Editing a nanobody against a WG repeat protein

The target was a WG containing repeat-containing protein from Bacillales.

Target sequence: MKLYFQNEYLGEIQGASVEGMWMNGRIIPSKNMNRFKDFFAEIVNEESGFAEIDDKEGWLEEDNWFVVDKENGRRGICLPAIYHDGEINWRWR

Starting nanobody, numbered sequentially along the chain: DVQLVESGGGLVQPGGSLRLSCAASGFTILINNMGWFRQAPGKEREFIGAIERLGGSAYYADSEQGRFTISRDNSKNTLYLQMNSLRPEDTAVYYCAKSRLLRSVSSPPEDYDYWGQGTLVTVSS

Here is the predicted structure of the unmutated complex.
Amino acid sequence: MKLYFQNEYLGEIQGASVEGMWMNGRIIPSKNMNRFKDFFAEIVNEESGFAEIDDKEGWLEEDNWFVVDKENGRRGICLPAIYHDGEINWRWR
Amino acid sequence: DVQLVESGGGLVQPGGSLRLSCAASGFTILINNMGWFRQAPGKEREFIGAIERLGGSAYYADSEQGRFTISRDNSKNTLYLQMNSLRPEDTAVYYCAKSRLLRSVSSPPEDYDYWGQGTLVTVSS
């Protein structure tokens, strides 16, 4: 499985599994992920969700996030959570 | 400045419907677990349900499943509670709250660190 923001490749998801409505896996990031690092760090900040995110680039818009899979093609996802250790969690849209 | 403001309460007849709003400022509701509670006169605060962050599922107290629906509009940074088939026992002050927990939804009020001032719902003939 491969993670995309619009048409921008962000990395390969390995070991995908299902837990209820959630997909879980581990992501090997591409170079393109680097510009999202602070954004995802704020999303997964365990001390609180106090971030007021200025979404001028549509990063909070669910219609912009996709997972591409050889068997199932391009599928929309909700905004994923990506942790520093490479854990990724998402829901299908 | 972190703030939650409930609105949409009022007087409604039994069997009626009402949609409550919770406008958030100073933080982004999409990246938080959010909850709805109510407090009837003379009673303790009661958990209604919560919605998981990042497009997650809504979770409801067993007693409220089927009549109430939690949703959010990320473009307006607003949480909603749709209440259908209302009864006089639904009369209460309704509160929205931001959870302090990132990895799970929770029902105890002590797991919520920001609260609105509430909106009164009265269900009466």
């Amino acid at each position: 499985m491969k993670l995309y923001f619009q048409n921008e490749y962000l990395g390969e998801i390995q070991g995908a599994s299902v837990e209820g409505m959630w997909m879980n896996g581990r992501i090997i990031p591409s170079k393109n992920m680097n510009r999202f690092k602070d954004f995802f760090a704020e999303i997964v900040n365990e001390e609180s969700g106090f971030a007021e995110i200025d979404d001028k680039e549509g990063w909070l818009e669910e219609d912009n996030w996709f997972v591409v899979d050889k068997e199932n093609g391009r599928r929309g996802i909700c905004l994923p959570a990506i942790y520093h250790d490479g854990e990724i969690n998402w829901r299908w849209r | 400045d972190v703030q939650l403001v409930e609105s949409g309460g009022g007087l409604v007849q039994p069997g009626g419907s009402l949609r409550l709003s919770c406008a958030a400022s100073g933080f982004t509701i999409l990246i938080n677990n959010m909850g709805w509670f109510r407090q009837a006169p003379g009673k303790e605060r009661e958990f209604i349900g919560a919605i998981e962050r990042l497009g997650g599922s809504a979770y409801y107290a067993d007693s409220e499943q089927g009549r109430f629906t939690i949703s959010r509009d990320n473009s307006k940074n607003t949480l909603y509670l749709q209440m259908n088939s209302l009864r006089p026992e639904d009369t209460a002050v309704y509160y929205c709250a931001k959870s302090r927990l990132l990895r799970s939804v929770s029902s105890p009020p002590e797991d919520y660190d920001y609260w609105g001032q509430g909106t009164l719902v009265t269900v009466s003939s």

Every structure and change in binding described here was predicted by computer, not measured.

The first mutant, G55N+L102R+R103N, was expected to be a weaker binder than its parent, the starting design. In the parent, the CDR2 backbone at G55 hydrogen-bonded to target R91, while in CDR3, L102 rested on target E46 and R103 formed a salt bridge with it. Removing that charge pair may have hurt, but the mutant could not be placed reliably on the target.

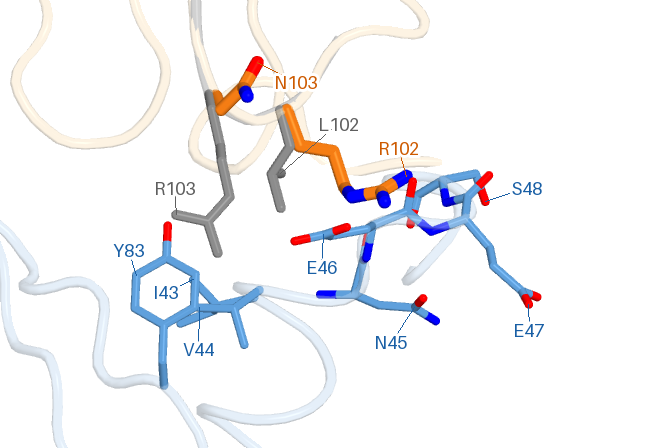
L102R and R103N laid onto the parent's pose near target E46 and Y83, with old side chains gray, new ones orange and target residues blue. These views use one predicted model apiece and draw its polar contacts as dashes; the text goes by what most predictions agree on, which may be fewer bonds.

N32Q+L54W+Y114W was predicted to be damaging. N32 in CDR1 had hydrogen-bonded to the backbone of target G49, L54 in CDR2 had nestled against target I43, L79 and A81, and Y114 in CDR3 had leaned on target F50. Each replacement was larger, so crowding was plausible, though no dependable structure showed it.

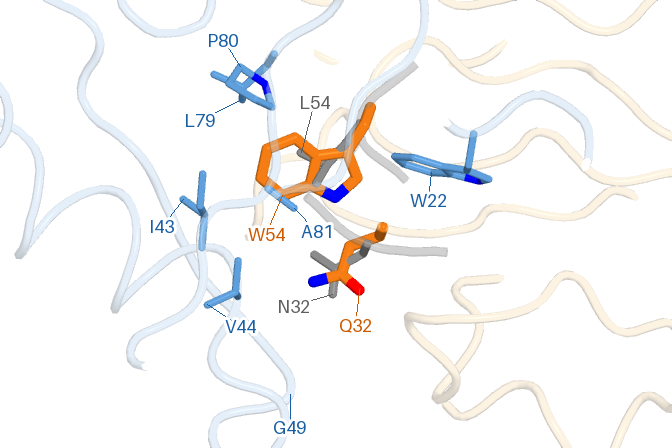
L54W and N32Q with target I43, G49, L79 and A81.

L30Y, in CDR1, was expected to enhance affinity. Leucine had made hydrophobic contact with target L60 and L79. Tyrosine kept L79, lay against target E62, and hydrogen-bonded to both E62 and the L79 backbone. A ring tipped with a hydroxyl apparently suited this partly greasy, partly polar patch, outweighing a hydrogen bond lost between binder T28 and target A51. This mutant became the parent.

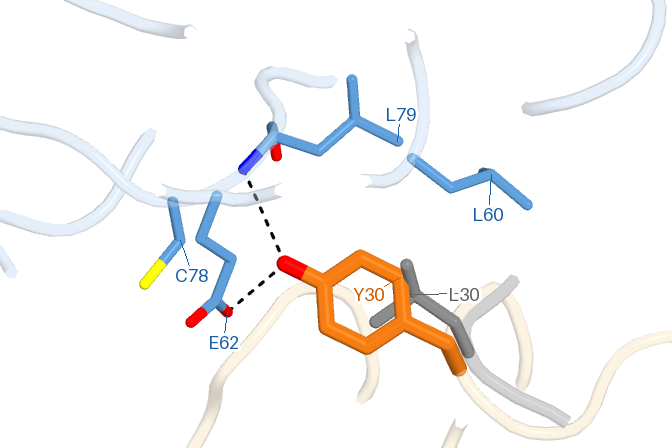
L30Y with target L60, E62, C78 and L79.

R53L+Y114H was expected to reduce affinity. In CDR2, position 53 traded a hydrogen bond to the backbone of target I43 for one from its own backbone to target R91, and binder L54 and L102 gained contact with target W22 and Y83, respectively. H114, however, lost the tyrosine's hold on target F50, which may have cost more than those gains supplied.

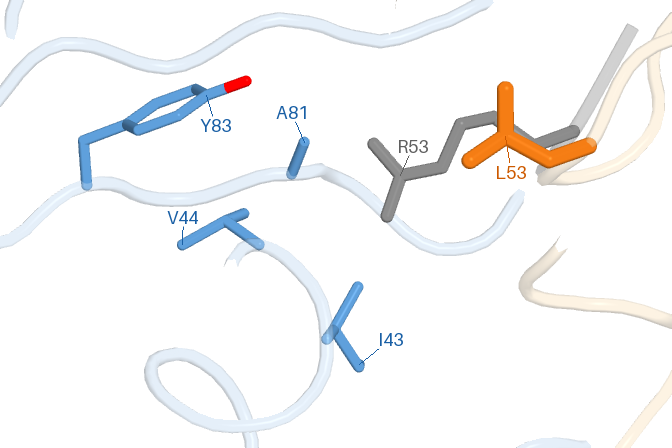
R53L with target I43, V44, A81 and Y83.

Y30R+L101T+L102V was predicted to be severely damaging. It removed the tyrosine that engaged target E62 and L79, and shortened L102, which had lain along target V44, N45 and E46. Its CDR3 neighbor L101 had no lasting contact. The mutant's position was uncertain, and no edit could be singled out.

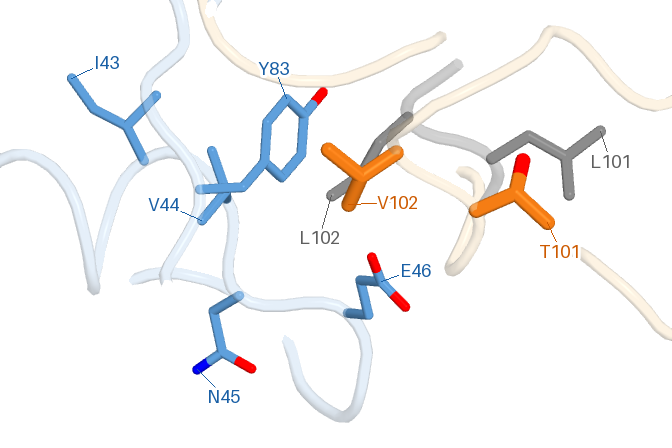
L102V and L101T with target V44, N45 and E46.

G26A+R103K was predicted to be tolerated, with essentially no change. Position 26 in CDR1 only grazed target F50, A51 and E52 with either residue. R103 rested on target Y83 in this parent, whereas lysine kept the positive charge and just brushed target E46 and Y83. Neither edit was carried forward.

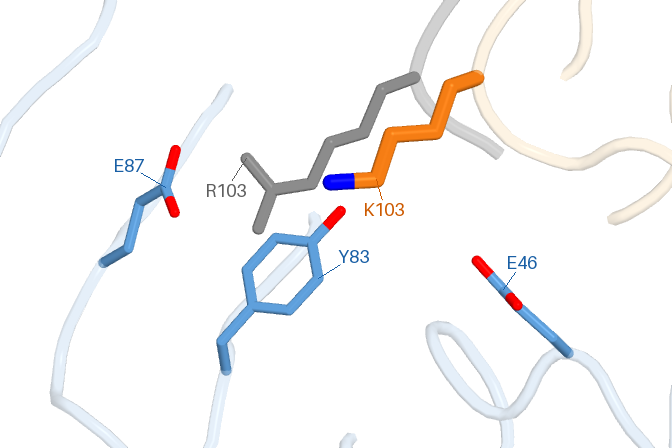
R103K with target E46, Y83 and E87.

With L54V+Y114R, the nanobody was expected to be a much weaker binder. No trustworthy complex emerged, but valine may have been too short for the hydrophobic patch at target I43, L79 and A81, and charged arginine may have been a poor substitute for an aromatic ring against target F50.

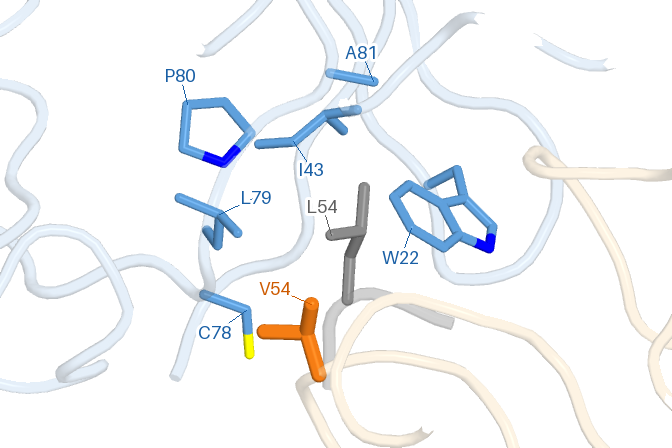
L54V with target W22, I43, L79 and A81.

Y30R+G56E was expected to reduce affinity sharply. Y30 had bonded to target E62 and L79, while G56 in CDR2 had only skimmed target R91. Each new charge looked complementary to a nearby target residue, yet the mutant found no convincing placement. Nearby opposite charges do not guarantee a salt bridge.

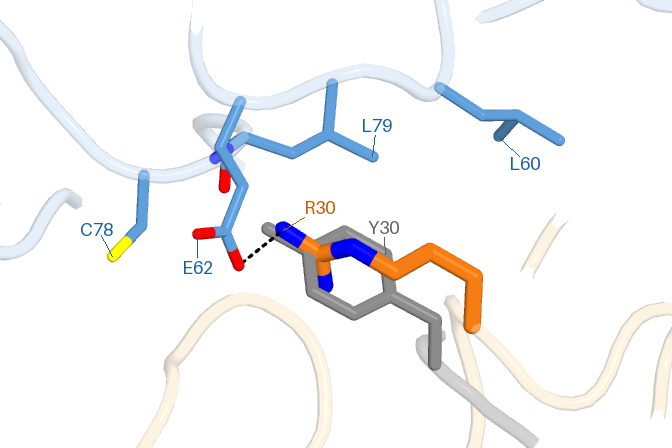
Y30R with target L60, E62, C78 and L79.

The single edit L54M was predicted to be damaging. Methionine kept leucine's contacts with target L79 and A81 and reached target W22, but let go of I43. Hydrophobicity alone seemed insufficient here: branched leucine probably fitted the patch better than a flexible, unbranched chain.

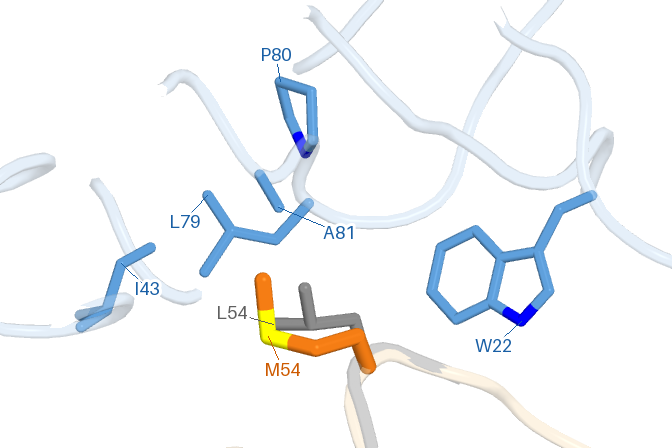
L54M with target W22, I43, L79 and A81.

The Y30R+V105L mutant was expected to be a far weaker binder. Its contacts could not be established, but V105 in CDR3 had made no persistent contact in the parent. Every mutant carrying Y30R had fared very badly, which pointed to the loss of tyrosine's fit against target E62 and L79, although that edit was never tested alone.

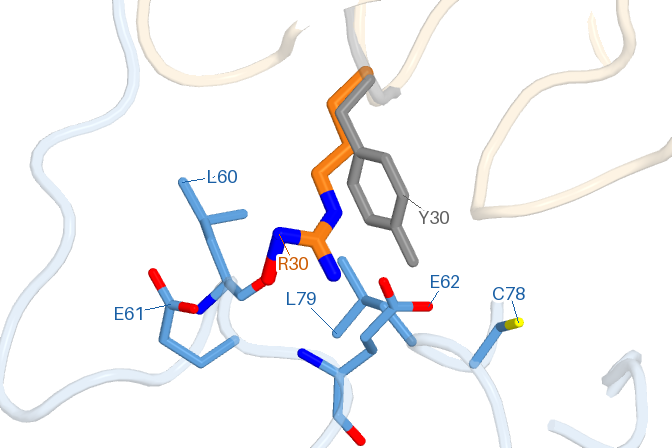
Y30R with target L60, E61, E62 and L79.

G55A+L102V was predicted to be highly damaging. Glycine permits backbone shapes that alanine resists, so the hydrogen bond from position 55 to target R91 may have suffered. Valine also had less reach toward target V44, N45 and E46. Without a reliable structure, both explanations remained guesses.

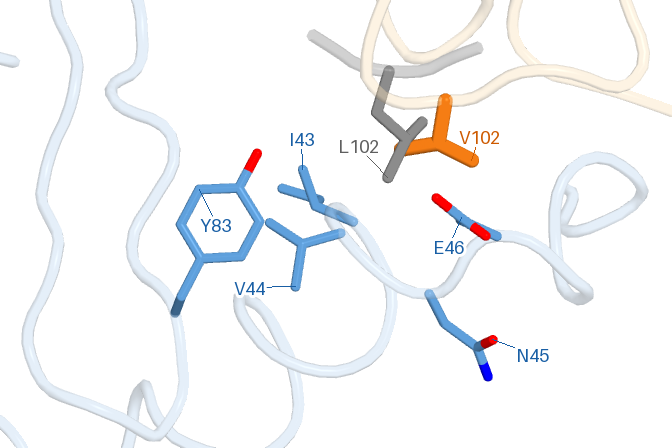
L102V with target V44, N45, E46 and Y83.

T28R+Y30I+R100S was expected to reduce affinity greatly. In the parent, T28 in CDR1 sat loosely beside target A51, E52, I53 and L60, and R100 in CDR3 had no stable partner. Isoleucine could not supply tyrosine's side-chain hydrogen bonds to target E62 and L79, a plausible cause, though the mutant's arrangement was unresolved.

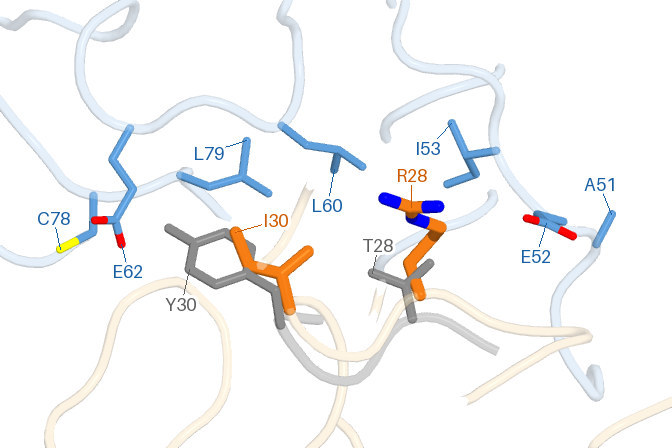
Y30I and T28R with target A51, I53, E62 and L79.

I31E+L102Y was expected to give a weaker binder. I31 in CDR1 had packed against target I43 and I53, and L102 against target V44 through E46. Both replacements instead hydrogen-bonded to target Y83, and the nanobody shifted. Binder T28 gained contacts with target I43 and F50, but Y30 lost target E62 and R53 lost its bond to target I43. Putting a charge on a hydrophobic patch may have driven the move.

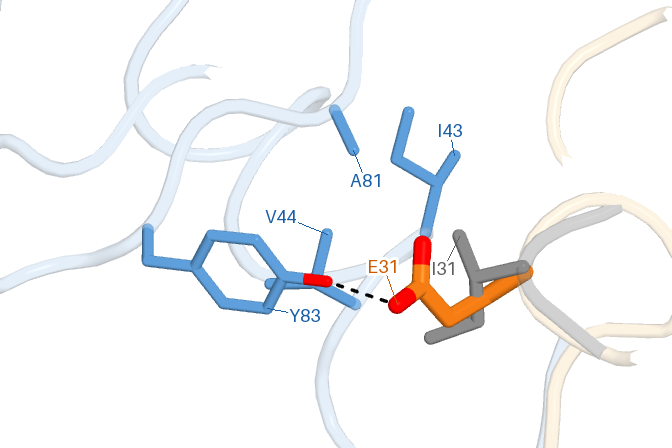
I31E with target I43, V44, A81 and Y83, the old binder laid onto the new pose.

R53A+K98Q was predicted to be advantageous, and became the parent. A53 gave up arginine's bond to target I43 and used its backbone to bond to target R91, while Q98 in CDR3 stayed against target F50 as lysine had. Binder L54 gained contact with target W22 and a backbone hydrogen bond to R91, and binder R103 formed a salt bridge with target D85. A small residue at 53 may have let CDR2 settle closer, though neither edit was isolated.

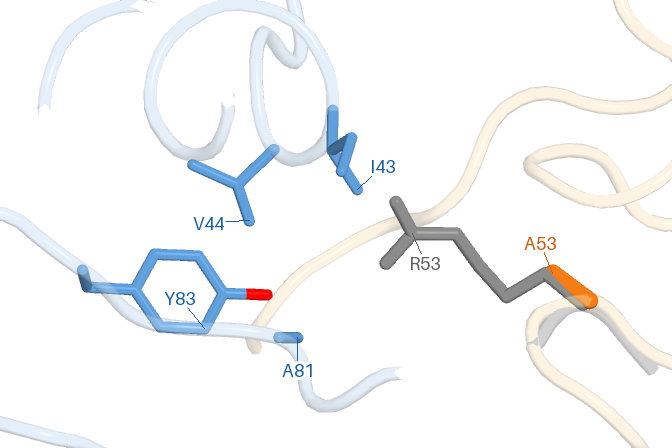
R53A with target I43, V44, A81 and Y83.

S104H+S107P+D113G, all in CDR3, was expected to enhance affinity, and all three edits were kept. Where serine had no regular partner, H104 lay against target W22, N24 and N89 and hydrogen-bonded to target E87, a natural role for a polar ring. Binder R100 and L101 also came to rest on target E46 and V44, respectively. Positions 107 and 113 had no sustained contact before or after, but might have reshaped the loop, so histidine could not take sole credit.

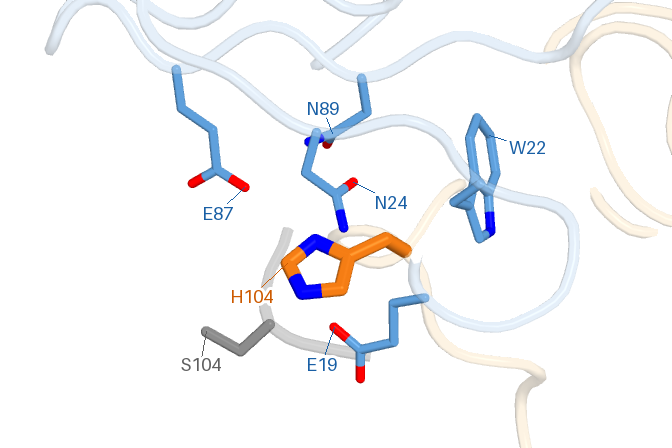
S104H with target W22, N24, E87 and N89, the old binder laid onto the new pose.

T28G was expected to make the nanobody a weaker binder. In this parent, threonine shared a backbone-to-backbone hydrogen bond with target A51 and also bonded to the backbone of target I53. Glycine held neither, and binder L54 slipped off target I43. Losing the hydroxyl and adding flexibility probably loosened CDR1.

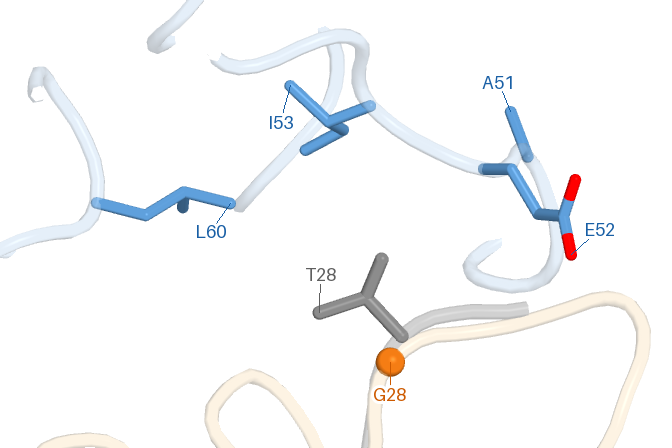
T28G with target A51, E52, I53 and L60.

Q98V was predicted to be roughly neutral, and was not kept. Valine touched target F50 just as glutamine had. Binder R100 gained contact with F50 too, but N32 lost its hydrogen bond and packing with target G49, and L54 lost target I43. The gains and losses may have canceled.

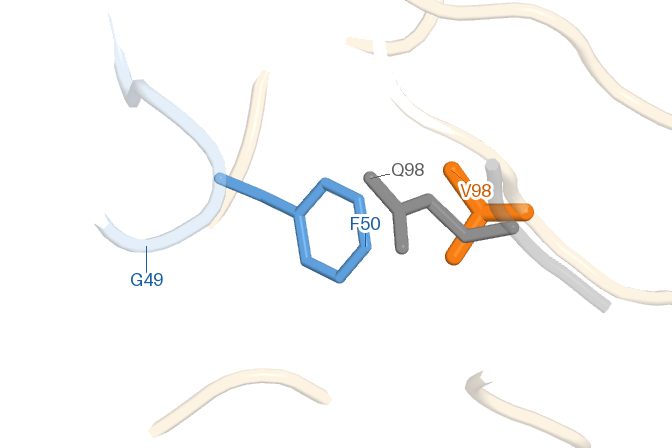
Q98V with target G49 and F50.

The best design overall carried L30Y+R53A+K98Q+S104H+S107P+D113G. It was expected to be a far stronger binder than the starting nanobody, and its interface was modelled with confidence.

Final sequence: DVQLVESGGGLVQPGGSLRLSCAASGFTIYINNMGWFRQAPGKEREFIGAIEALGGSAYYADSEQGRFTISRDNSKNTLYLQMNSLRPEDTAVYYCAQSRLLRHVSPPPEDYGYWGQGTLVTVSS

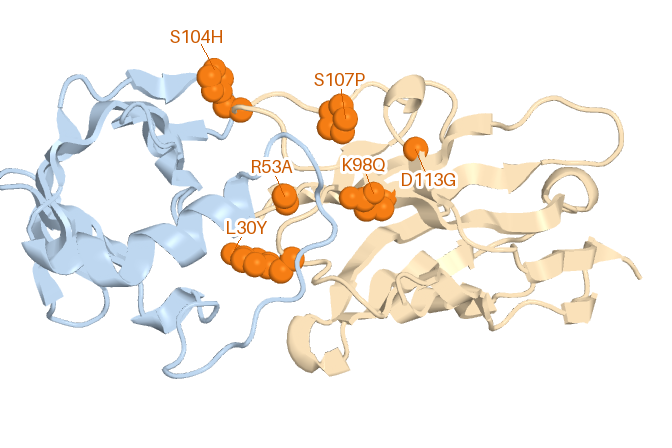
The final complex, with the target pale blue, the binder pale orange and side chains that differ from the start as orange spheres.

The predictions favored a binder that covered the target's hydrophobic patches and hydrogen-bonded around their edges. In CDR1, that meant threonine at 28 and asparagine at 32 for the target backbone, tyrosine at 30 for target E62 and L79, and a hydrophobic residue at 31 for target I43 and I53. In CDR2, it meant leucine at 54 against target W22, I43, L79 and A81, flanked by small residues, with the loop's backbone and binder E52 holding target R91.

Target F50 was covered by binder V2, F27, Q98 and Y114, with some latitude at 98. Elsewhere in CDR3, the favored design offered a positive charge at 103 to target E46, D85 and E87, a polar ring at 104 to target W22 and E87, and R100 and L101 to target E46 and V44. The predictions argued against glycine at 28 and methionine at 54. Less directly, through combined edits, they also disfavored replacing Y30, G55, L102 or Y114, changing the size of L54, or putting an acidic residue at 31.